# Fitting a minibinder to a laminin G-like domain

The binder covers a patch of strands and adjoining loops, where aromatic and other nonpolar side chains lie among polar and charged ones. This surface belongs to a laminin G-like domain of mouse cadherin EGF LAG seven-pass G-type receptor 2.

Target sequence: ANPQRFLGSSLVAWHGLSLPISQPWHLSLMFRTRQADGVLLQAVTRGRSTITLQLRAGHVVLSVEGTGLQASSLRLEPGRANDGDWHHAQLALGASGGPGHAILSFDYGQQKAEGNLGPRLHGLHLSNITVGGVPGPASGVARGFRGCLQGVRVSETPEGISSLDPSRGESINVEPGC

Starting minibinder, 73 residues: SRRALREIERGLRGFSPEDARMIRMLLRKARRKHPGNPEAIREFFEIAYNNMDILPKDERREFARISRRHLAQ

Co-folded model of the target and the binder:
Amino acid sequence: ANPQRFLGSSLVAWHGLSLPISQPWHLSLMFRTRQADGVLLQAVTRGRSTITLQLRAGHVVLSVEGTGLQASSLRLEPGRANDGDWHHAQLALGASGGPGHAILSFDYGQQKAEGNLGPRLHGLHLSNITVGGVPGPASGVARGFRGCLQGVRVSETPEGISSLDPSRGESINVEPGC
Amino acid sequence: SRRALREIERGLRGFSPEDARMIRMLLRKARRKHPGNPEAIREFFEIAYNNMDILPKDERREFARISRRHLAQ
């Protein structure tokens, strides 16, 4: 899909989803930015658990939170991701390391972080995915990302991954062209 | 190796245009960081080969085909 430019007050959201967190389960996107902080993507389950991929101090961080889950995070340490170049980030859950094992990969495996997010994530259903930030007060955007995003992909089955089409989502303040 | 680079370029035609552009950009960046060092290219693909499960399924299949050919040499 074409890249979209996010301004910090920008968001794309897909609501009303019913996508299982399969085993294995993959989530990926491409981004470029010079800003050190901002949410790249947050996936939310029916039970209100969240999987958040964000930039913190220039590093890609994955966070998992929710009722009945121990809060967990993975951080990619070497190199700053906010260098103005395009990068690829992928989460693989429940693949080679078994249920709940997570591999956060940067630039097709050039950097990785691994951990266990717990097997209870598998089988939950995603109801919403947002990119570029999270919903904020008064219909605004919180923790907004400034930069470009493209290629948001998520597993629909253990064998397949699909692109999320931005034209089928709700967009706020995104611009074409990167 | 020049042969390995040609095989990589041939295999990139099996990826989406977006992924192919990203992979080419990353490859060019590695070459600039380590000019005249073919081991930087080899290291890139050895890492990617060991992480094939992070690519979409069709791209994994094409990358595996290229990697097997490269490693058989």

All structures and binding outcomes here are computed predictions, with no measurements behind them. Each candidate edits the binder and is compared with the reference, the best design so far.

## Helix 2 and the loop after helix 3

Problem: Met22, in binder helix 2, rests against target Met30, Trp86, His87 and Tyr108. Is M22A an upgrade?

Solution: No, it is a large predicted downgrade. No reliable bound arrangement emerges, probably because alanine is too short to fill the space among these residues.

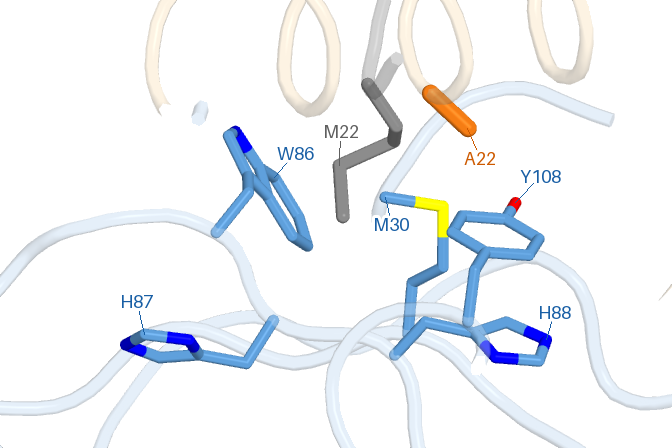
M22A near target Met30, Trp86, His87 and Tyr108, with the old side chain gray, the new one orange and target residues blue. Throughout, dashed lines are the polar contacts of just the one model drawn; a bond that most other predictions lack is treated as absent in the text.

Problem: Binder Leu26 in helix 2 touches target Asp107 and Tyr108. Binder Ile54, in the loop after helix 3, touches target Gln90, Ser105 and Tyr108, and its backbone hydrogen-bonds to Gln90. What does L26R+I54Q do to the interaction?

Solution: It is predicted to loosen it greatly, leaving the binder's placement uncertain. Both edits put polar groups where hydrocarbon meets target Tyr108, so either could be responsible.

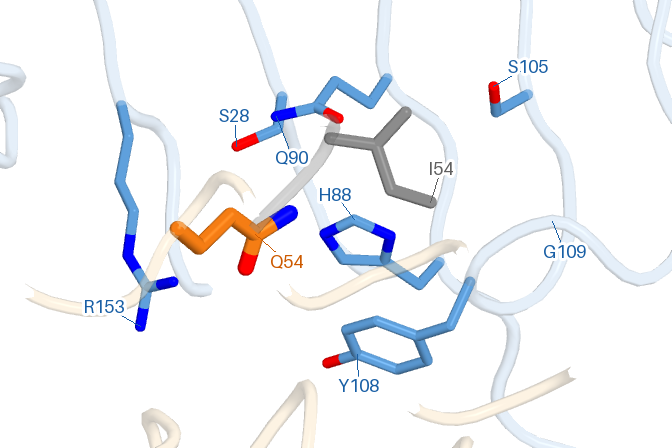
I54Q laid onto the reference pose, near target Gln90, Ser105 and Tyr108.

Problem: I54F alone gives that loop position, still beside target Gln90, Ser105 and Tyr108, an aromatic ring. Should this candidate bind worse than the reference?

Solution: No, it is predicted to bind far better, and it becomes the reference. Phe54 keeps the backbone hydrogen bond and lies against target Ser28, His88, Gln90 and Tyr108, suggesting that a flat, nonpolar ring covers these strands well. Binder Arg21 and Ala48 now reach target Trp86 and Tyr108 respectively, while binder Asp19 lets go of target Met30 and Tyr108.

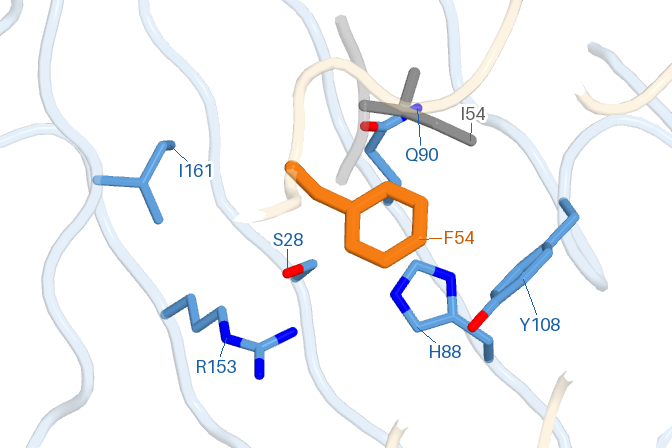
I54F near target Ser28, His88, Gln90 and Tyr108, with the old binder laid onto the new pose.

Problem: In binder helix 2, Glu18 touches target Met30 and Gln150, and Lys29 forms a salt bridge with target Asp85. The binder's loop residue Asp53 meets target His26, while its Lys57 in helix 4 has no lasting contact. Does E18K+K29R+D53V+K57Y impair binding?

Solution: Yes, predicted binding is severely impaired, and no convincing complex forms. The charge reversal at 18 or the lost acid at 53 might matter, but the edits cannot be separated.

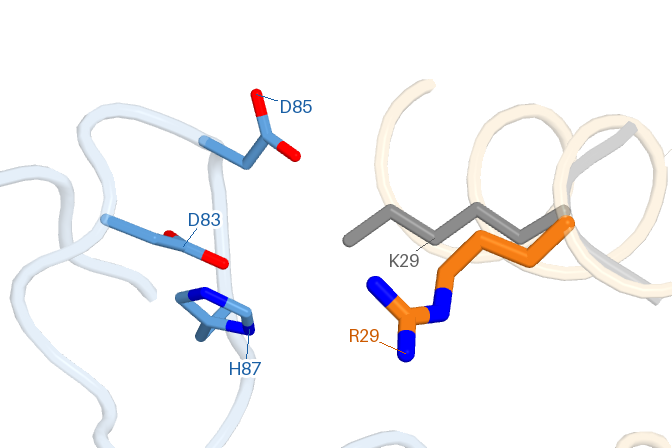
K29R laid onto the reference pose, near target Asp83, Asp85 and His87.

Problem: Binder Met25 in helix 2 leans on target Trp86, and binder Phe54 covers target Ser28, His88, Gln90 and Tyr108. Is M25I+F54I worth making?

Solution: Probably not; binding is predicted to fall sharply. Ile25 still touches target Trp86, while Ile54 rests on target Ile103 and makes backbone hydrogen bonds to His26 and Gln90. Given the earlier single edit at 54, losing the ring is the likelier cause.

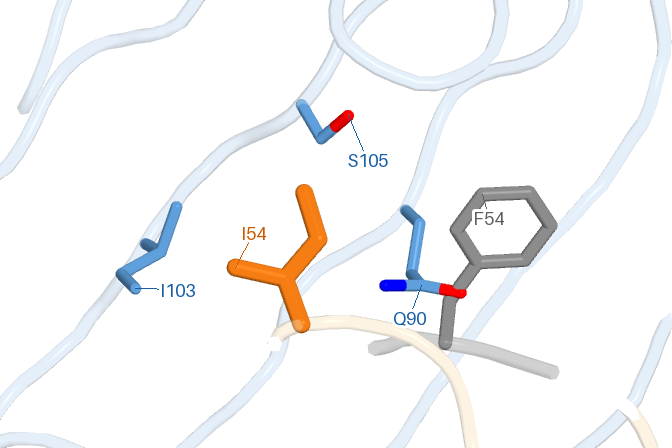
F54I near target Gln90, Ile103 and Ser105, with the old binder laid onto the new pose.

## Around the rim of the interface

Problem: Gly14 in binder helix 1 has no persistent contact with the target. Is G14R an upgrade?

Solution: No, the prediction is more of a sidegrade, and the reference stays. Arg14 finds no steady partner either, which probably explains the indifference.

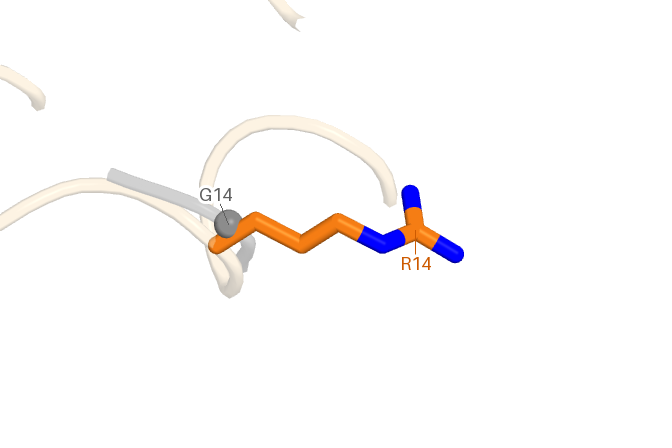
G14R, with no target residue close enough to draw.

Problem: In binder helix 2, Asp19 forms a salt bridge with target Arg153, and Arg21 touches target Trp86 and hydrogen-bonds to Gln150. Binder Asn51 in helix 3 touches target Tyr108 and Gly109 and hydrogen-bonds to Lys112; binder Asp53 meets target His26. What does D19Q+R21W+N51D+D53Q do to the interaction?

Solution: It loosens the modelled interaction greatly, and the binder shifts. Gln19 touches target Met30 and hydrogen-bonds to Arg153, while Trp21 only grazes target Trp86. Asp51 hydrogen-bonds to target Ser28, His88 and Tyr108, and Gln53 meets target Ile161. These contacts apparently fail to repay the lost salt bridge and helix 2 packing, though no single edit can be blamed.

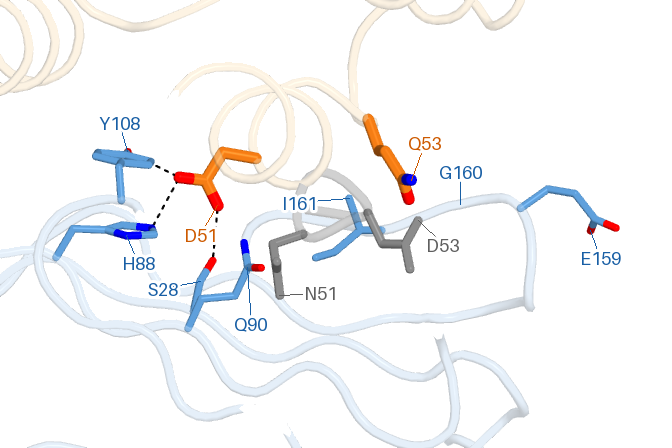
N51D+D53Q near target Ser28, His88, Tyr108 and Ile161, with the old binder laid onto the new pose.

Problem: Binder Met25 leans on target Trp86. The binder's His34 (loop), Asn50 (helix 3) and Arg68 (helix 4) have no steady target partners. Does M25A+H34Y+N50R+R68E impair binding?

Solution: No, it improves predicted binding, and all four edits carry forward. Ala25 just brushes target Trp86, and the other three still lack steady contacts. Binder Glu18, Arg21 and Lys29 gain contacts with target Gln150, Pro3 and the Trp86 backbone respectively, while some packing on target Asp107 and Tyr108 disappears. Helix 2 may settle differently, but the responsible edit is unknown.

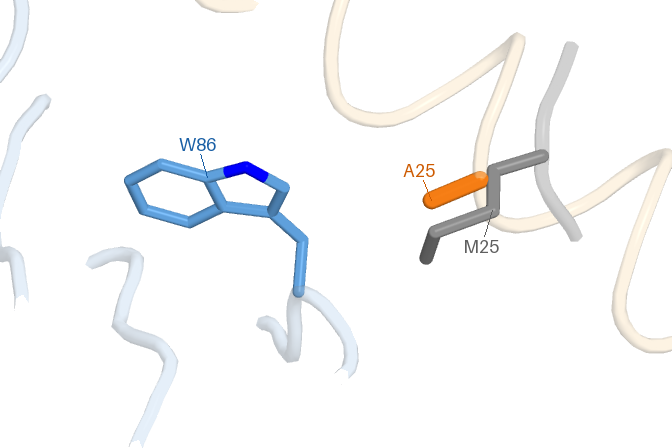
M25A beside target Trp86.

Problem: Neither Phe45 in binder helix 3 nor His70 in helix 4 steadily touches the target. Is F45L+H70F worth making?

Solution: Probably, yes. A gain in binding is predicted, and this becomes the reference. Neither new residue engages the target, and although binder Phe54 now reaches target His26, the contacts do not clearly explain the gain.

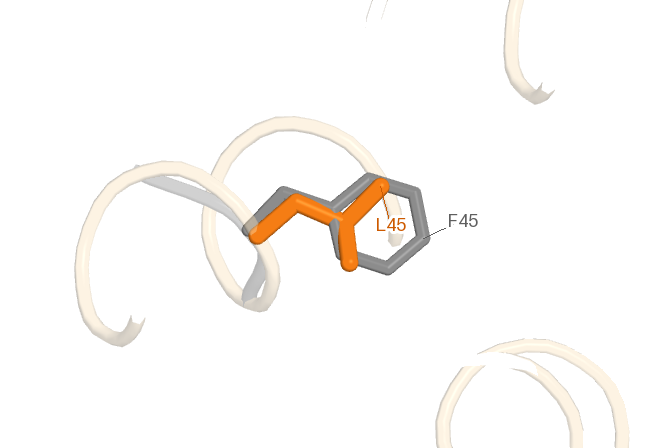
F45L, with no target residue near enough to show.

## The face around target His88 and Tyr108

Problem: Binder Phe54 now lies against target His26, His88, Gln90 and Tyr108. Is F54Y, which adds a hydroxyl, an upgrade?

Solution: No, a large downgrade is predicted. Tyr54 hydrogen-bonds to target His88 and touches it, Gln90 and Ile161, but leaves His26 and Tyr108. Accommodating the hydroxyl probably pulls the ring from its seat: a new hydrogen bond need not repay lost packing.

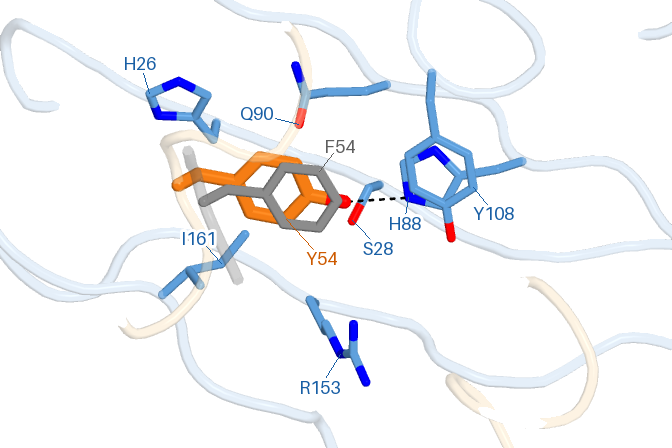
F54Y among target His26, His88, Gln90, Tyr108 and Ile161.

Problem: Binder Ile47 in helix 3 touches target Gly109 and Gln110, and binder Met52 in the following loop touches target Tyr108. What does I47L+M52R do to the interaction?

Solution: It is expected to loosen it severely, with no dependable docking. A charge beside target Tyr108 may be costly, or leucine's different branching may fit poorly.

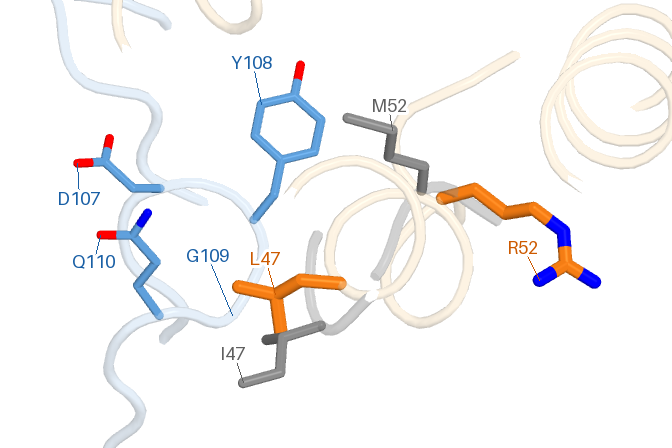
I47L+M52R near target Tyr108, Gly109 and Gln110.

Problem: Binder Met22 nestles among target Met30, Trp86, His87, His88 and Tyr108. Should the M22L candidate bind worse than the reference?

Solution: Yes, far worse in the prediction. Leu22 keeps target Met30, His88 and Tyr108 but loses Trp86 and His87. Together with the alanine result, this suggests the site needs methionine's long, flexible reach as well as its nonpolar character.

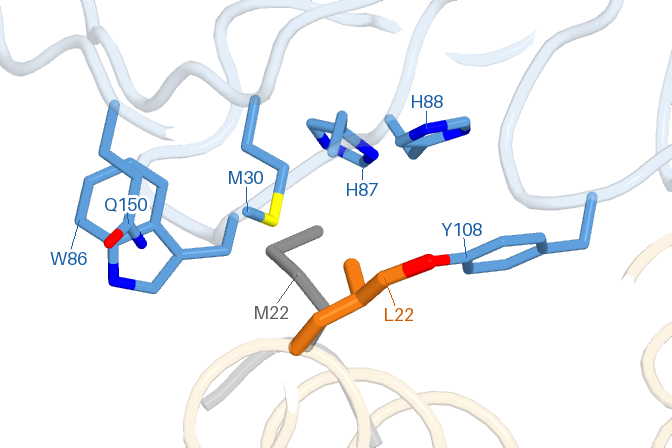
M22L among target Met30, Trp86, His87, His88 and Tyr108.

Problem: Binder Leu26 touches target Tyr108. Binder Phe44 in helix 3 rests on target Gln110 and hydrogen-bonds to it through the backbone. Does L26M+F44V impair binding?

Solution: Yes, computed binding is heavily impaired. Met26 still touches target Tyr108, while Val44 keeps the hydrogen bond but loses the packing. Binder Phe54 also leaves target His26, although binder Lys29 gains a salt bridge to target Asp83. The missing ring at 44 is a plausible cause, but is not tested alone.

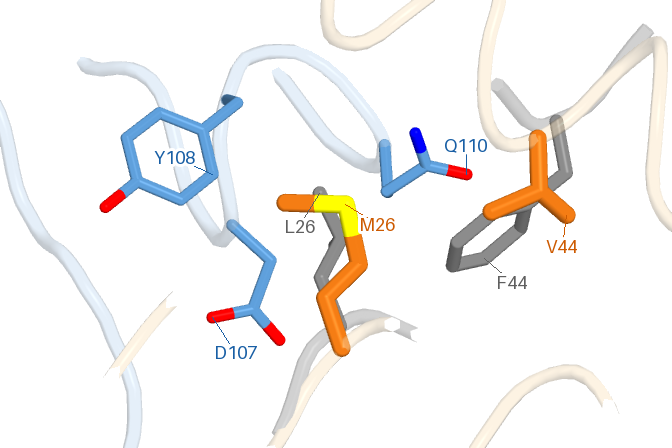
L26M+F44V near target Asp107, Tyr108 and Gln110.

Problem: Binder Met22 and Phe54 share target His88 and Tyr108. The former also reaches target Met30, Trp86 and His87, the latter His26 and Gln90. Is M22I+F54N worth making?

Solution: Probably not; a steep fall in binding is predicted. Ile22 retains only target Met30 and Tyr108, and Asn54 scarcely reaches target Gln90. The binder shifts, and its Glu18 loses hold of target Ala1. Both shorter side chains probably underfill their sites, though their shares are unknown.

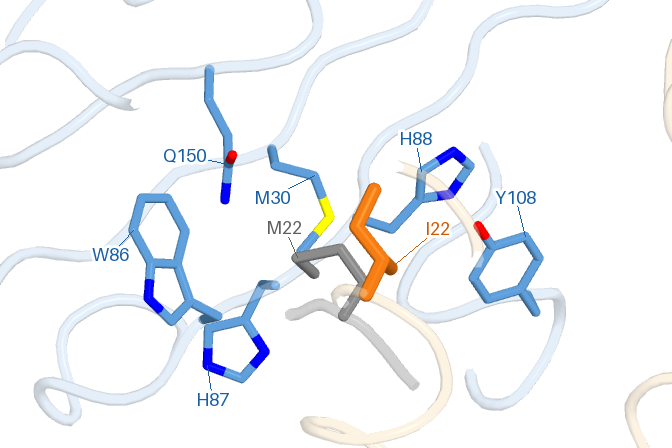
M22I among target Met30, Trp86, His87, His88 and Tyr108.

## The start of helix 2

Problem: The binder's loop residue Ser16 grazes target Arg153, and its Ala25 brushes target Trp86. Binder Glu18 contacts target Ala1, Met30 and Gln150, while binder Arg21 contacts target Pro3, Trp86 and Gln150. Is S16V+E18R+R21S+A25G an upgrade?

Solution: No, it is a major predicted downgrade, without a trustworthy bound structure. Hydrogen bonds from positions 18 and 21 may be lost, and glycine may destabilize the helix, but these effects cannot be untangled.

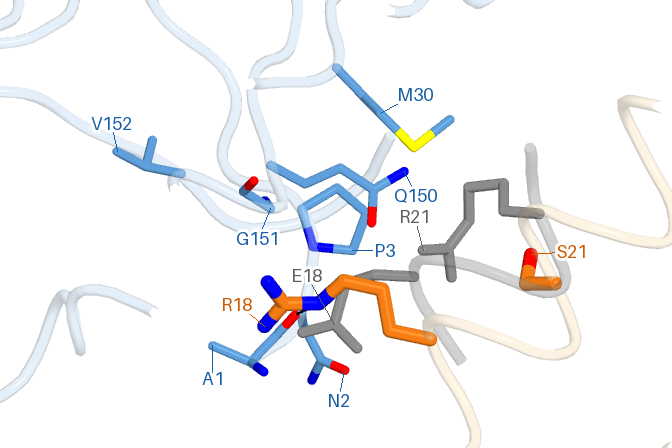
E18R+R21S near target Ala1, Pro3, Met30 and Gln150.

## What this target wants from a binder

The best design carries M25A+H34Y+F45L+N50R+I54F+R68E+H70F and is predicted to bind far better than the start, with a confidently modelled interface.

Final sequence: SRRALREIERGLRGFSPEDARMIRALLRKARRKYPGNPEAIREFLEIAYRNMDFLPKDERREFARISERFLAQ

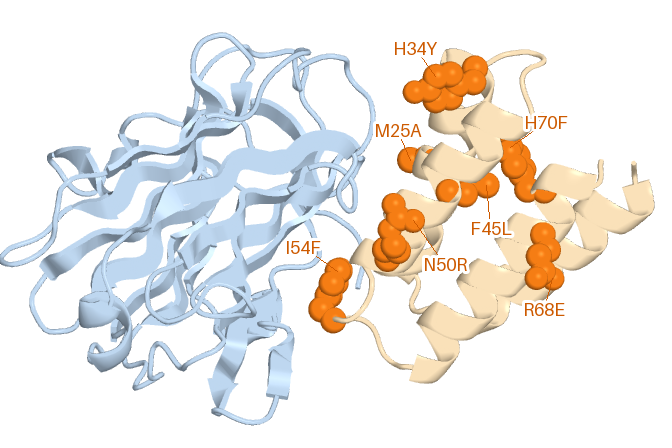
The final complex, with the target pale blue, the binder pale orange and side chains that differ from the start as orange spheres.

The predictions favor two closely fitted nonpolar anchors on the binder. Position 22 wants methionine, reaching among target Met30, Trp86, His87, His88 and Tyr108. Position 54 wants phenylalanine, spread over target His26, His88, Gln90 and Tyr108. Around them, the favored design keeps nonpolar Leu26 and Met52 on target Tyr108, and bulky Phe44 and Ile47 by target Gln110.

Polar side chains complete the rim. Binder Asp19 and Lys29 pair with target Arg153 and Asp107 respectively, binder Glu18 and Arg21 hydrogen-bond to target Gln150, and binder Asn51 to target Lys112. The evidence for all these supporting positions comes from combined edits, so it is less certain.

The predictions argue against shortening or branching the side chain at 22, removing or hydroxylating the ring at 54, and changing several charged contacts at once. They leave more freedom at positions that touch the target little or not at all.